Q: The target is an aminopeptidase P family N-terminal domain-containing protein from Hyphomicrobiales.

Target sequence: MTQPPPFPPPFPVDEYCSRLAALRIIMAERQINLLIVDQFEHMVYFSGYRSTAATYQALLIPLDQQPVAVIRALDAPIFAEKSWFADHVAYADNENPIKVVTETIKARGF

Starting nanobody, numbered sequentially along the chain: QVQLQESGGGLVQAGGSLRLSCAASGSSISGDVVGWYRQAPGKQREFVAISAERRSVYAGSVKGRFTISRDNAKNTVYLQMNSLEPEDTAVYYCNVLDYRGAYWGQGTQVTVSA

Structure prediction before any mutation:
Amino acid sequence: MTQPPPFPPPFPVDEYCSRLAALRIIMAERQINLLIVDQFEHMVYFSGYRSTAATYQALLIPLDQQPVAVIRALDAPIFAEKSWFADHVAYADNENPIKVVTETIKARGF
Amino acid sequence: QVQLQESGGGLVQAGGSLRLSCAASGSSISGDVVGWYRQAPGKQREFVAISAERRSVYAGSVKGRFTISRDNAKNTVYLQMNSLEPEDTAVYYCNVLDYRGAYWGQGTQVTVSA
Repeated sequence: MTQPPPFPPPFPVDEYCSRLAALRIIMAERQINLLIVDQFEHMVYFSGYRSTAATYQALLIPLDQQPVAVIRALDAPIFAEKSWFADHVAYADNENPIKVVTETIKARGF
Repeated sequence: QVQLQESGGGLVQAGGSLRLSCAASGSSISGDVVGWYRQAPGKQREFVAISAERRSVYAGSVKGRFTISRDNAKNTVYLQMNSLEPEDTAVYYCNVLDYRGAYWGQGTQVTVSA
């Protein structure tokens, strides 16, 4: 009789899920349905991804859906490596990142 | 340290109901943020419901069908799941966040057949 496998070790995901839970309670209390996080320190705190880009990048954190990031295409592989969540929209250097944010908000129904 | 044990999972037909329980031991959960999360095969873990003393937040996909609650006297968190759909199939985890950090259970499987 084989031993059952041990419970998976703690993951960085567990910590980020807890950070989002605390944030979502506050968002609900303040009637905020979408938070746009674009400060480098806050992006690290909620995703694990540290932006070093000179161009605009952001996390879109809806109250009742999974987060999505708007990331410069050249930095998307680093985002995929460091972030606990995978969903992102990559923009090319000839695109306006603010327009990409607004289009993403509309497309996802945020 | 808070230790969490989920129960109540199982196989259920679409349209059915289940009630998940999460028994906490080691410390009281009164005043803590509590929650339920789920992870389907090949997907990222996602929140299902979270609750503080005066406010609950539900994922859009379960709103109106699932209800999080707690019984502080029994130190237990519940998830009432109604109108279950095959897309609700996942391992469900309970979570408690207090001043010392976050605590997770080992999960309970819910399988919804068509």

Every structure and binding outcome here is computed rather than measured.

The first mutant is S51W+V57M. Binder Ser51 grazes target Ile25, and binder Val57 rests on target Leu63. Is it predicted to be a poorer binder than the starting design?

A: Yes, far poorer, so the starting design remains the incumbent. No reliable binding pose emerges. Both swaps add bulk, so crowding is plausible, but neither can be singled out.

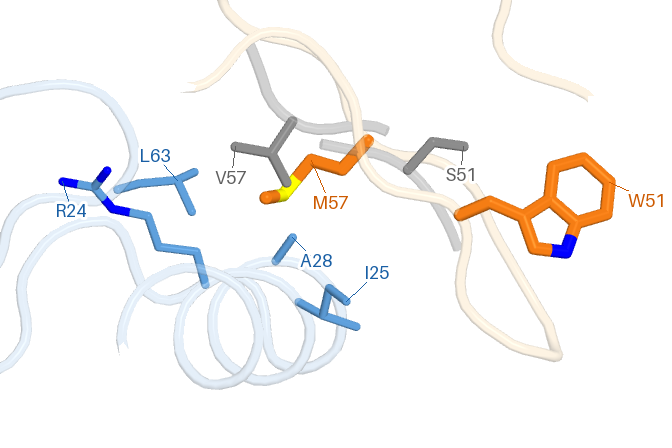
V57M and S51W near target Arg24, Ile25, Ala28 and Leu63, with old side chains gray, new ones orange and target residues blue. These views use one predicted model apiece and draw its polar contacts as dashes; the discussion ignores those that don't recur across predictions.

Q: Binder Ala52 sits against target Ile25, and binder Tyr58 brushes target Asp64. With A52P+Y58F, would you expect a stronger or weaker binder?

A: Much weaker, the prediction says, with no trustworthy placement. Proline may distort the CDR2 backbone, though the loss of the tyrosine hydroxyl could also matter.

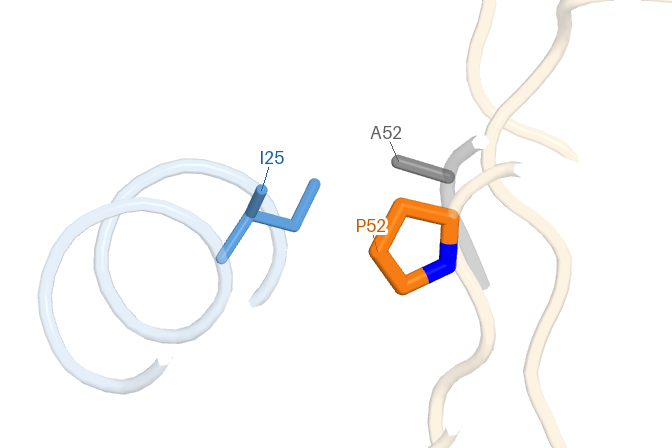
A52P beside target Ile25.

Q: Does V57K+N95W push predicted affinity up or down? Binder Val57 leans on target Leu63, while binder Asn95 only just reaches target Ser18.

A: Down, and the new contacts are uncertain. Lysine brings a charge to a hydrophobic contact, and tryptophan may be too large for its site.

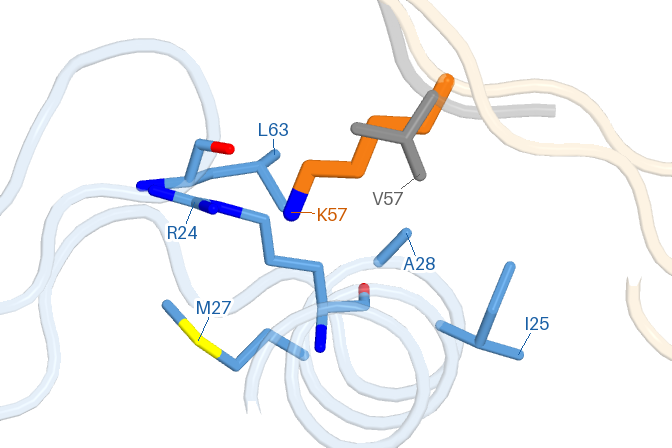
V57K overlaid on the earlier pose, near target Arg24, Met27 and Leu63.

Q: Binder Ala59 lightly touches target Asp64, and binder Leu97 skims target Ser18 and Ala22. Is A59S+L97I modelled as a weaker or stronger partner?

A: Apparently neither, so the swaps are dropped. Binder Ser59 still just reaches target Asp64, and binder Ile97 settles against target Ser18. These conservative changes seem to be tolerated, but the closer contact brings no evident gain.

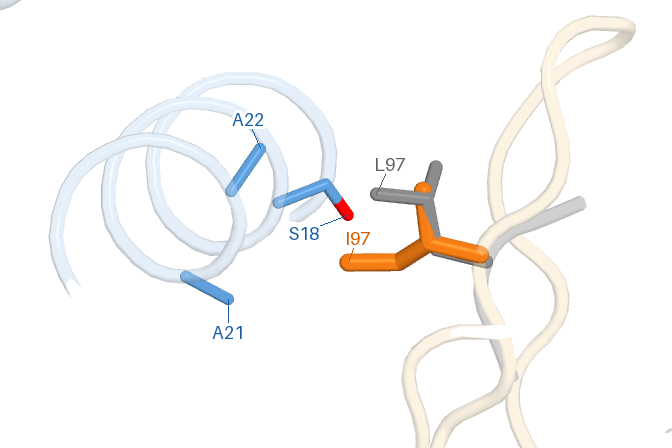
L97I near target Ser18, Ala21 and Ala22.

Q: Binder Val33 rests on target Ile25, which binder Ser51 grazes, and binder Leu97 brushes target Ser18 and Ala22. Is V33W+S51L+L97G computed to bind more poorly than the incumbent?

A: Yes, more poorly, and its position on the target is unresolved. Tryptophan might crowd the target helix, while glycine removes a side chain and may loosen CDR3.

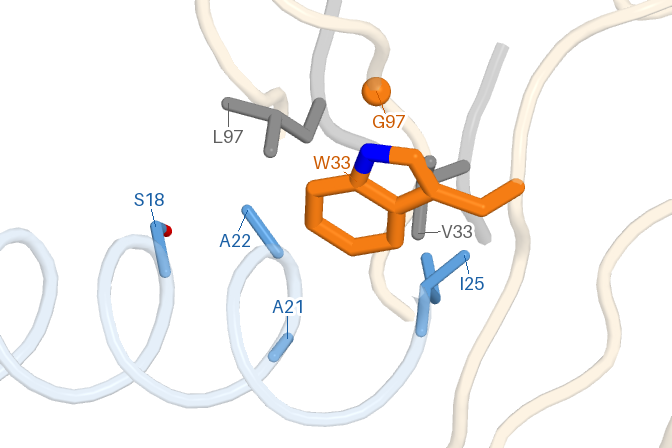
V33W and L97G near target Ser18, Ala21, Ala22 and Ile25.

Q: Binder Ile50 lies against target Ala21, Arg24 and Ile25. Binder Arg55 contacts target Ala28 and hydrogen-bonds to its backbone, and binder Val57 meets target Leu63. Would I50P+R55N+V57W be stronger or weaker in the predictions?

A: Far weaker, with no dependable pose. Three contacting side chains change together, and proline may also disturb the strand leading into CDR2.

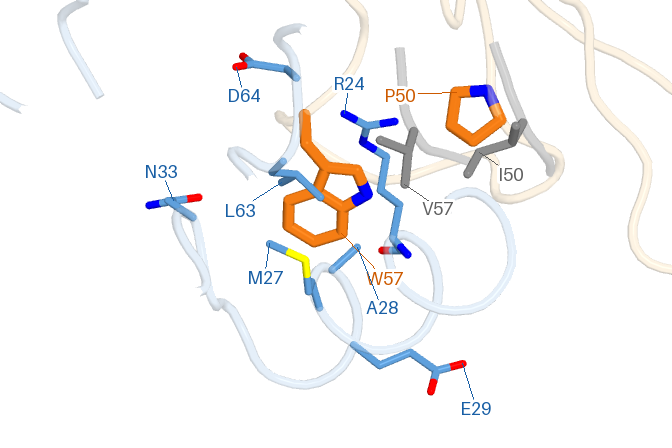
V57W and I50P overlaid on the earlier pose, near target Arg24, Ala28 and Leu63.

Q: Which way does I50D+A52I+R55Y move predicted affinity? It alters binder Ile50 and Ala52, which share target Ile25, and binder Arg55, which holds target Ala28.

A: Sharply down, and the mutant cannot be placed reliably. Burying aspartate against a largely hydrophobic helix face would probably be costly, although the other swaps may contribute.

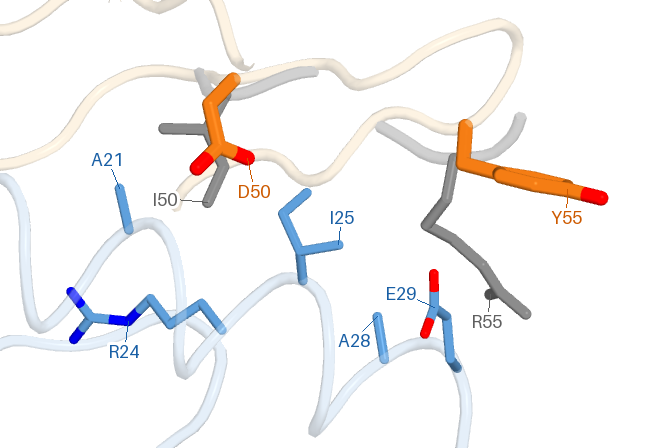
I50D and R55Y overlaid on the earlier pose, near target Ala21, Arg24, Ile25 and Ala28.

Q: Binder Asn95 and Leu97 both graze target Ser18, and the leucine also reaches target Ala22. Is N95K+L97F expected to be a weaker or stronger partner?

A: Much weaker, it appears, with no clear binding arrangement. Losing such light contacts hardly explains that, so perhaps the larger side chains or the added charge fit poorly.

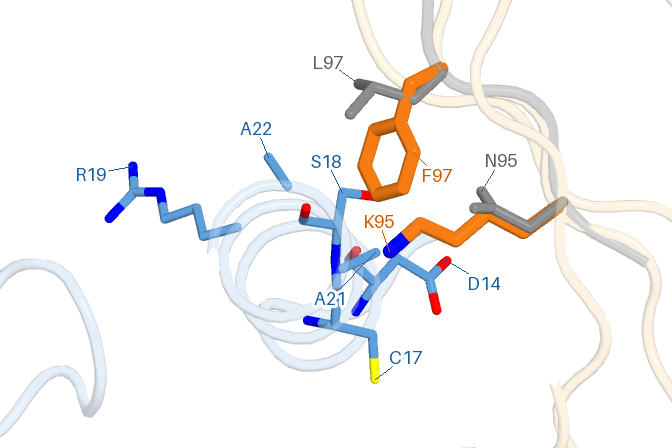
L97F and N95K overlaid on the earlier pose, near target Asp14, Ser18 and Ala22.

Q: V57T+A59N+L97R changes the binder's contact with target Leu63 and its faint ones with target Asp64, Ser18 and Ala22. Is it a poorer binder by prediction?

A: Yes, by a wide margin, and its contacts cannot be assigned. All three swaps replace nonpolar side chains with polar or charged ones, which may be harder to bury.

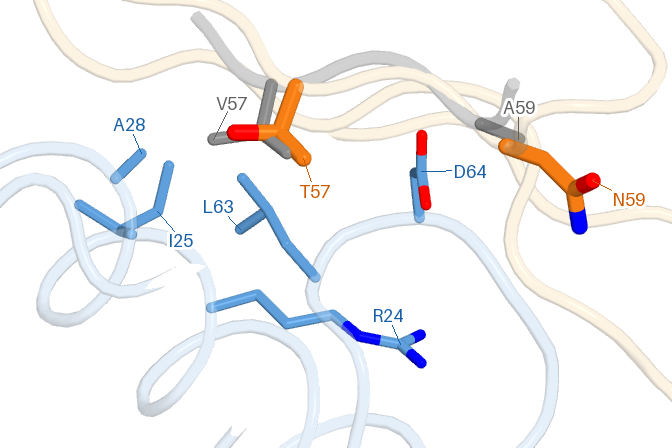
V57T and A59N near target Arg24, Leu63 and Asp64.

Q: Binder Ile50 covers target Ala21, Arg24 and Ile25, while binder Leu97 and Ala102 skim target Ser18. Would you expect I50L+L97S+A102T to bind more strongly or more weakly?

A: More weakly in the model, which finds no convincing pose. Leucine stays hydrophobic but branches differently from isoleucine, so shape may matter. The polar CDR3 swaps could equally be responsible.

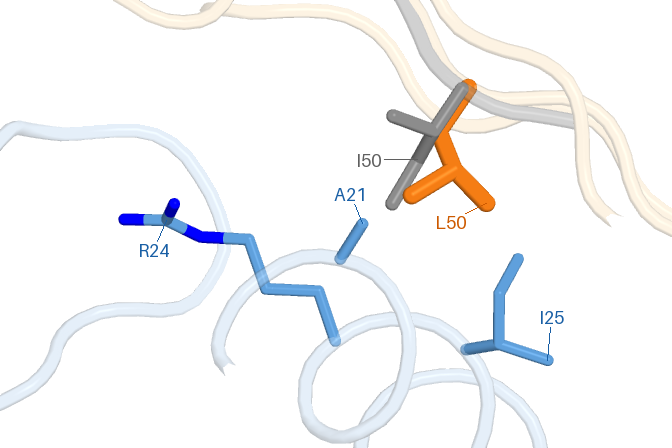
I50L overlaid on the earlier pose, near target Ala21, Arg24 and Ile25.

Q: Binder Arg55 hydrogen-bonds to the backbone of target Ala28, and binder Ala59 brushes target Asp64. Does R55W+A59V raise or lower computed affinity?

A: It lowers it greatly, leaving the pose uncertain. A rigid tryptophan probably cannot reproduce the bond made by the long, flexible arginine, though the valine's role is untested on its own.

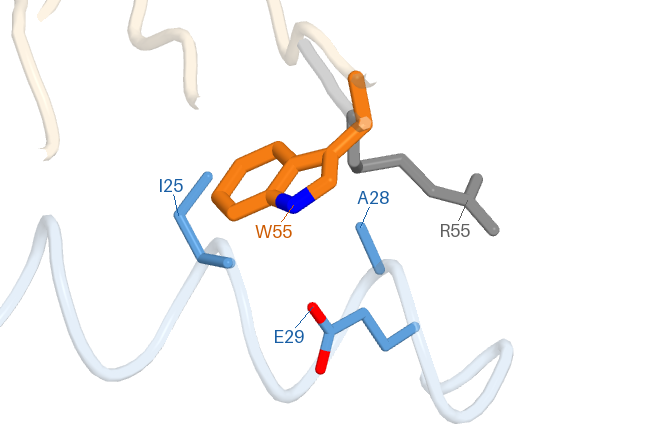
R55W overlaid on the earlier pose, near target Ile25, Ala28 and Glu29.

Q: Binder Val33 and Ile50 both meet target Ile25, and binder Arg55 meets target Ala28. Is V33F+I50L+R55S predicted to be a weaker or stronger partner?

A: Far weaker, it appears, again without a credible placement. Reshaping two side chains around target Ile25 may spoil their fit, and serine is probably too short to keep the arginine's bond.

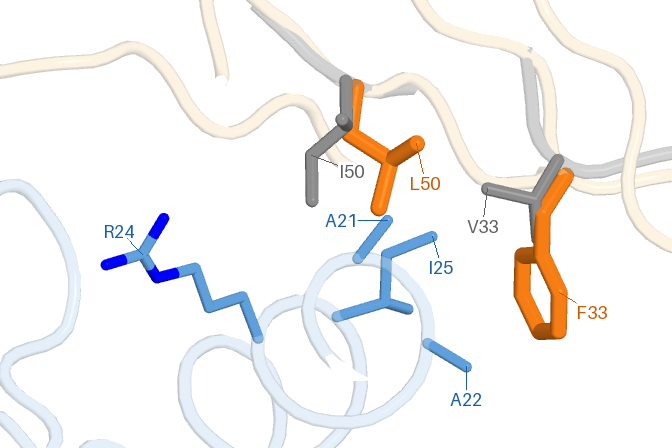
I50L and V33F near target Ala21, Ala22, Arg24 and Ile25.

Q: Binder Ser51 has only a glancing contact with target Ile25, as binder Ala102 does with target Ser18. Is S51D+A102M modelled as a poorer binder than the incumbent?

A: Yes, much poorer. No reliable pose is available, and the old contacts do not explain the loss. The new charge or the longer side chain might unsettle a binder loop.

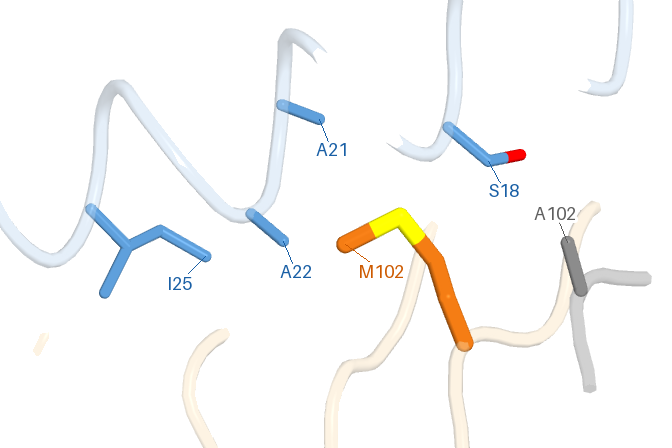
A102M near target Ser18, Ala21, Ala22 and Ile25.

Q: Binder Arg55 rests on target Ala28 and bonds to its backbone, while binder Ser56 has no lasting target contact. With R55T+S56T, would you predict a stronger or weaker binder?

A: Stronger, by prediction, and this mutant becomes the incumbent. Binder Thr55 lies against target Ile25 and Glu29 and hydrogen-bonds to the glutamate. Threonine offers both a methyl and a hydroxyl, which plausibly suits this mixed patch. Binder Thr56 makes no steady contact, but it could help by shaping the loop.

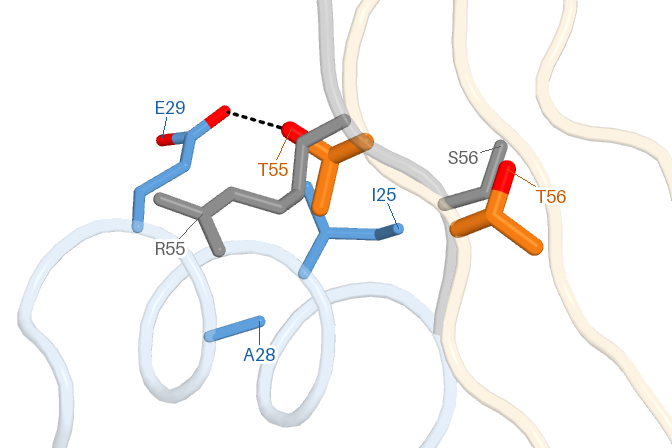
R55T and S56T near target Ile25, Ala28 and Glu29.

Q: In this incumbent, binder Ile50 sits on target Ala21, Arg24 and Ile25, and binder Leu97 grazes target Ser18. Does I50Y+L97Q send predicted affinity up or down?

A: Far down, with no settled pose. Tyrosine may be too bulky to fit against the helix, though the glutamine could share the blame.

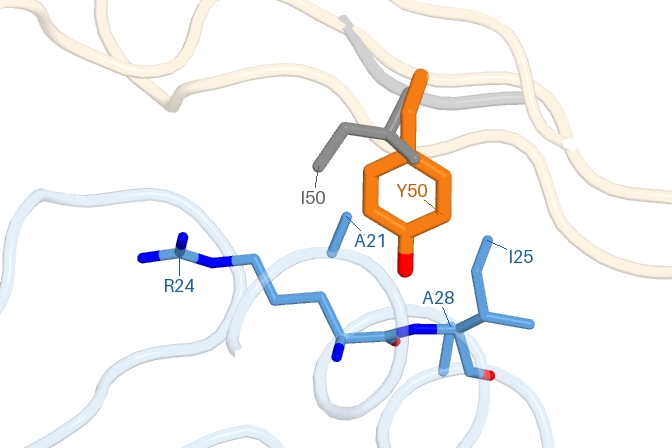
I50Y overlaid on the earlier pose, near target Ala21, Arg24, Ile25 and Ala28.

Q: Binder Ala52 contacts target Ile25, whereas binder Glu53 and Gly101 make no consistent target contact. Is A52H+E53G+G101D a weaker or stronger partner in the model?

A: Apparently neither, so the incumbent stays. Binder His52 still meets target Ile25, and the other two positions remain unengaged. The hydrogen bond from binder Thr55 to target Glu29 is lost, and the contacts do not show what, if anything, compensates.

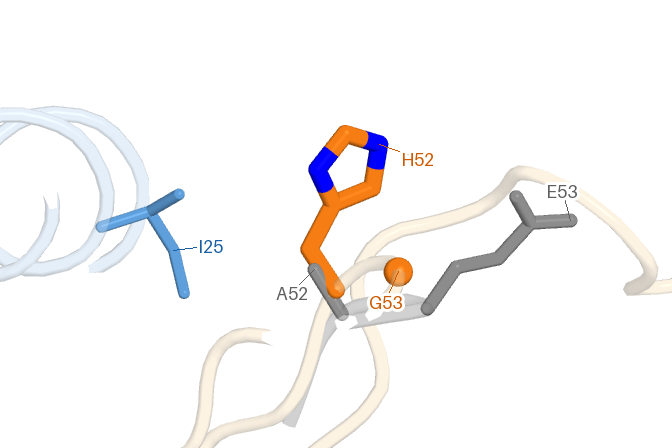
A52H and E53G with target Ile25.

Q: Binder Val57 rests on target Leu63, and binder Tyr58 and Ala59 brush target Asp64. Is V57L+Y58N+A59V expected to be a poorer binder?

A: Yes, it is predicted to be poorer. Binder Leu57 reaches target Arg24 as well as Leu63, and the other two new residues still graze target Asp64. However, binder Thr55 loses its packing and hydrogen bond with target Glu29, and binder Lys63 loses a salt bridge to target Asp64. Those losses elsewhere probably outweigh the added contact.

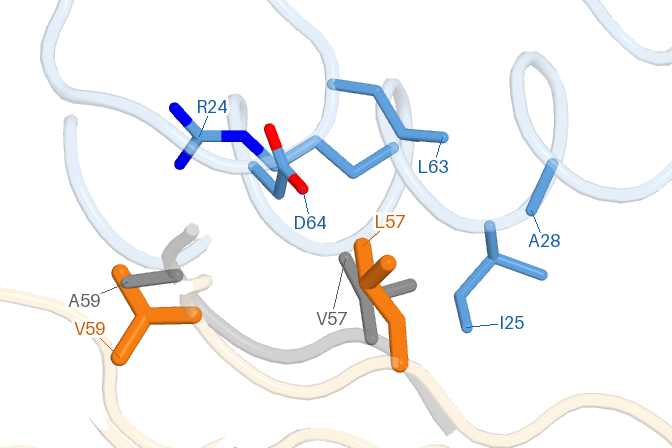
V57L and A59V near target Arg24, Leu63 and Asp64.

Q: In the incumbent, binder Val33 and Gly101 have no steady hold on the target, and binder Ala59 skims target Asp64. Would V33L+A59L+G101D give stronger or weaker computed binding?

A: Stronger, and all three swaps are kept. Binder Leu33 fits against target Ala21 and Ile25, binder Leu59 lightly touches target Asp64 and Gln65, and binder Asp101 makes no lasting contact. The longer reach of binder Leu33 toward the hydrophobic helix face is a likely explanation, though no mutant isolates it.

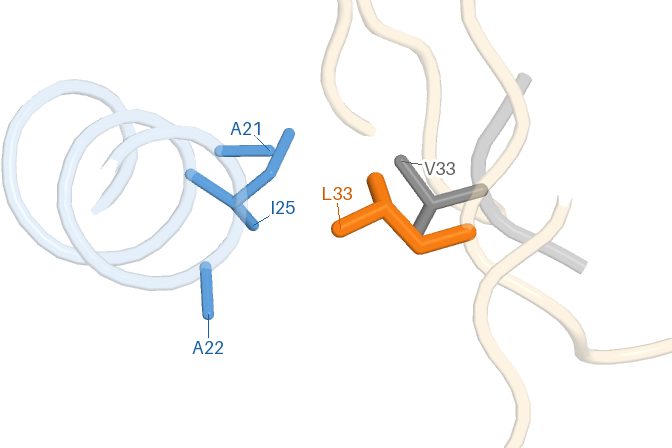
V33L near target Ala21, Ala22 and Ile25.

Q: Which design comes out best overall?

A: The one combining R55T+S56T with V33L+A59L+G101D. It is predicted to bind far better than the starting design, with moderate confidence in the modelled interface.

Its sequence is: QVQLQESGGGLVQAGGSLRLSCAASGSSISGDLVGWYRQAPGKQREFVAISAERTTVYLGSVKGRFTISRDNAKNTVYLQMNSLEPEDTAVYYCNVLDYRDAYWGQGTQVTVSA

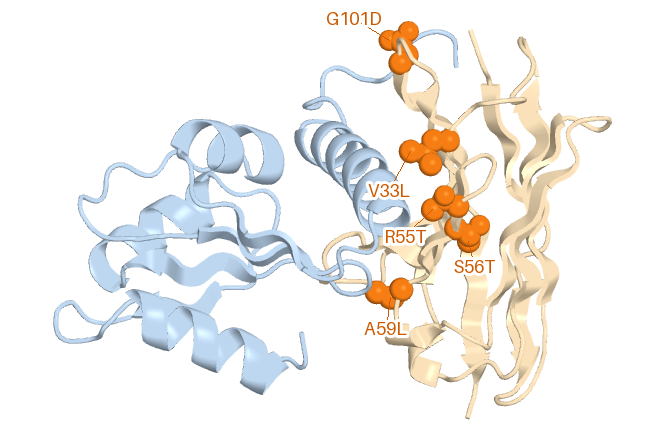
The whole final complex, with the target pale blue, the binder pale orange and side chains that differ from the start as orange spheres.

Q: What does this target want from a binder?

A: The predictions favor aliphatic side chains on the target helix: binder Leu33 and Ile50 against target Ala21 and Ile25, with binder Ala52 also on the latter. They favor a small hydrogen-bonding residue, binder Thr55, beside target Glu29. Binder Val57 covers target Leu63, and leucine or isoleucine at binder position 97 suits target Ser18.

The framework carries much of the remaining interface, although these positions are never varied. Binder Tyr37 hydrogen-bonds to the backbone of target Cys17, binder Arg45 forms a salt bridge with target Asp14, and binder Gly60 pairs backbones with target Asp64. Binder Phe47 lies on target Arg24 and Asp64, and binder Trp104 on target Asp14 and Cys17.

The predictions disfavor mutants that replace binder Ile50 or Val57, put aromatics at binder positions 33 or 55, or bring proline into CDR2. Even the lightly touching binder Ser51 and Asn95 are changed only in losing mutants. Since every mutant combines swaps, these cautions apply to the combinations more firmly than to any single residue.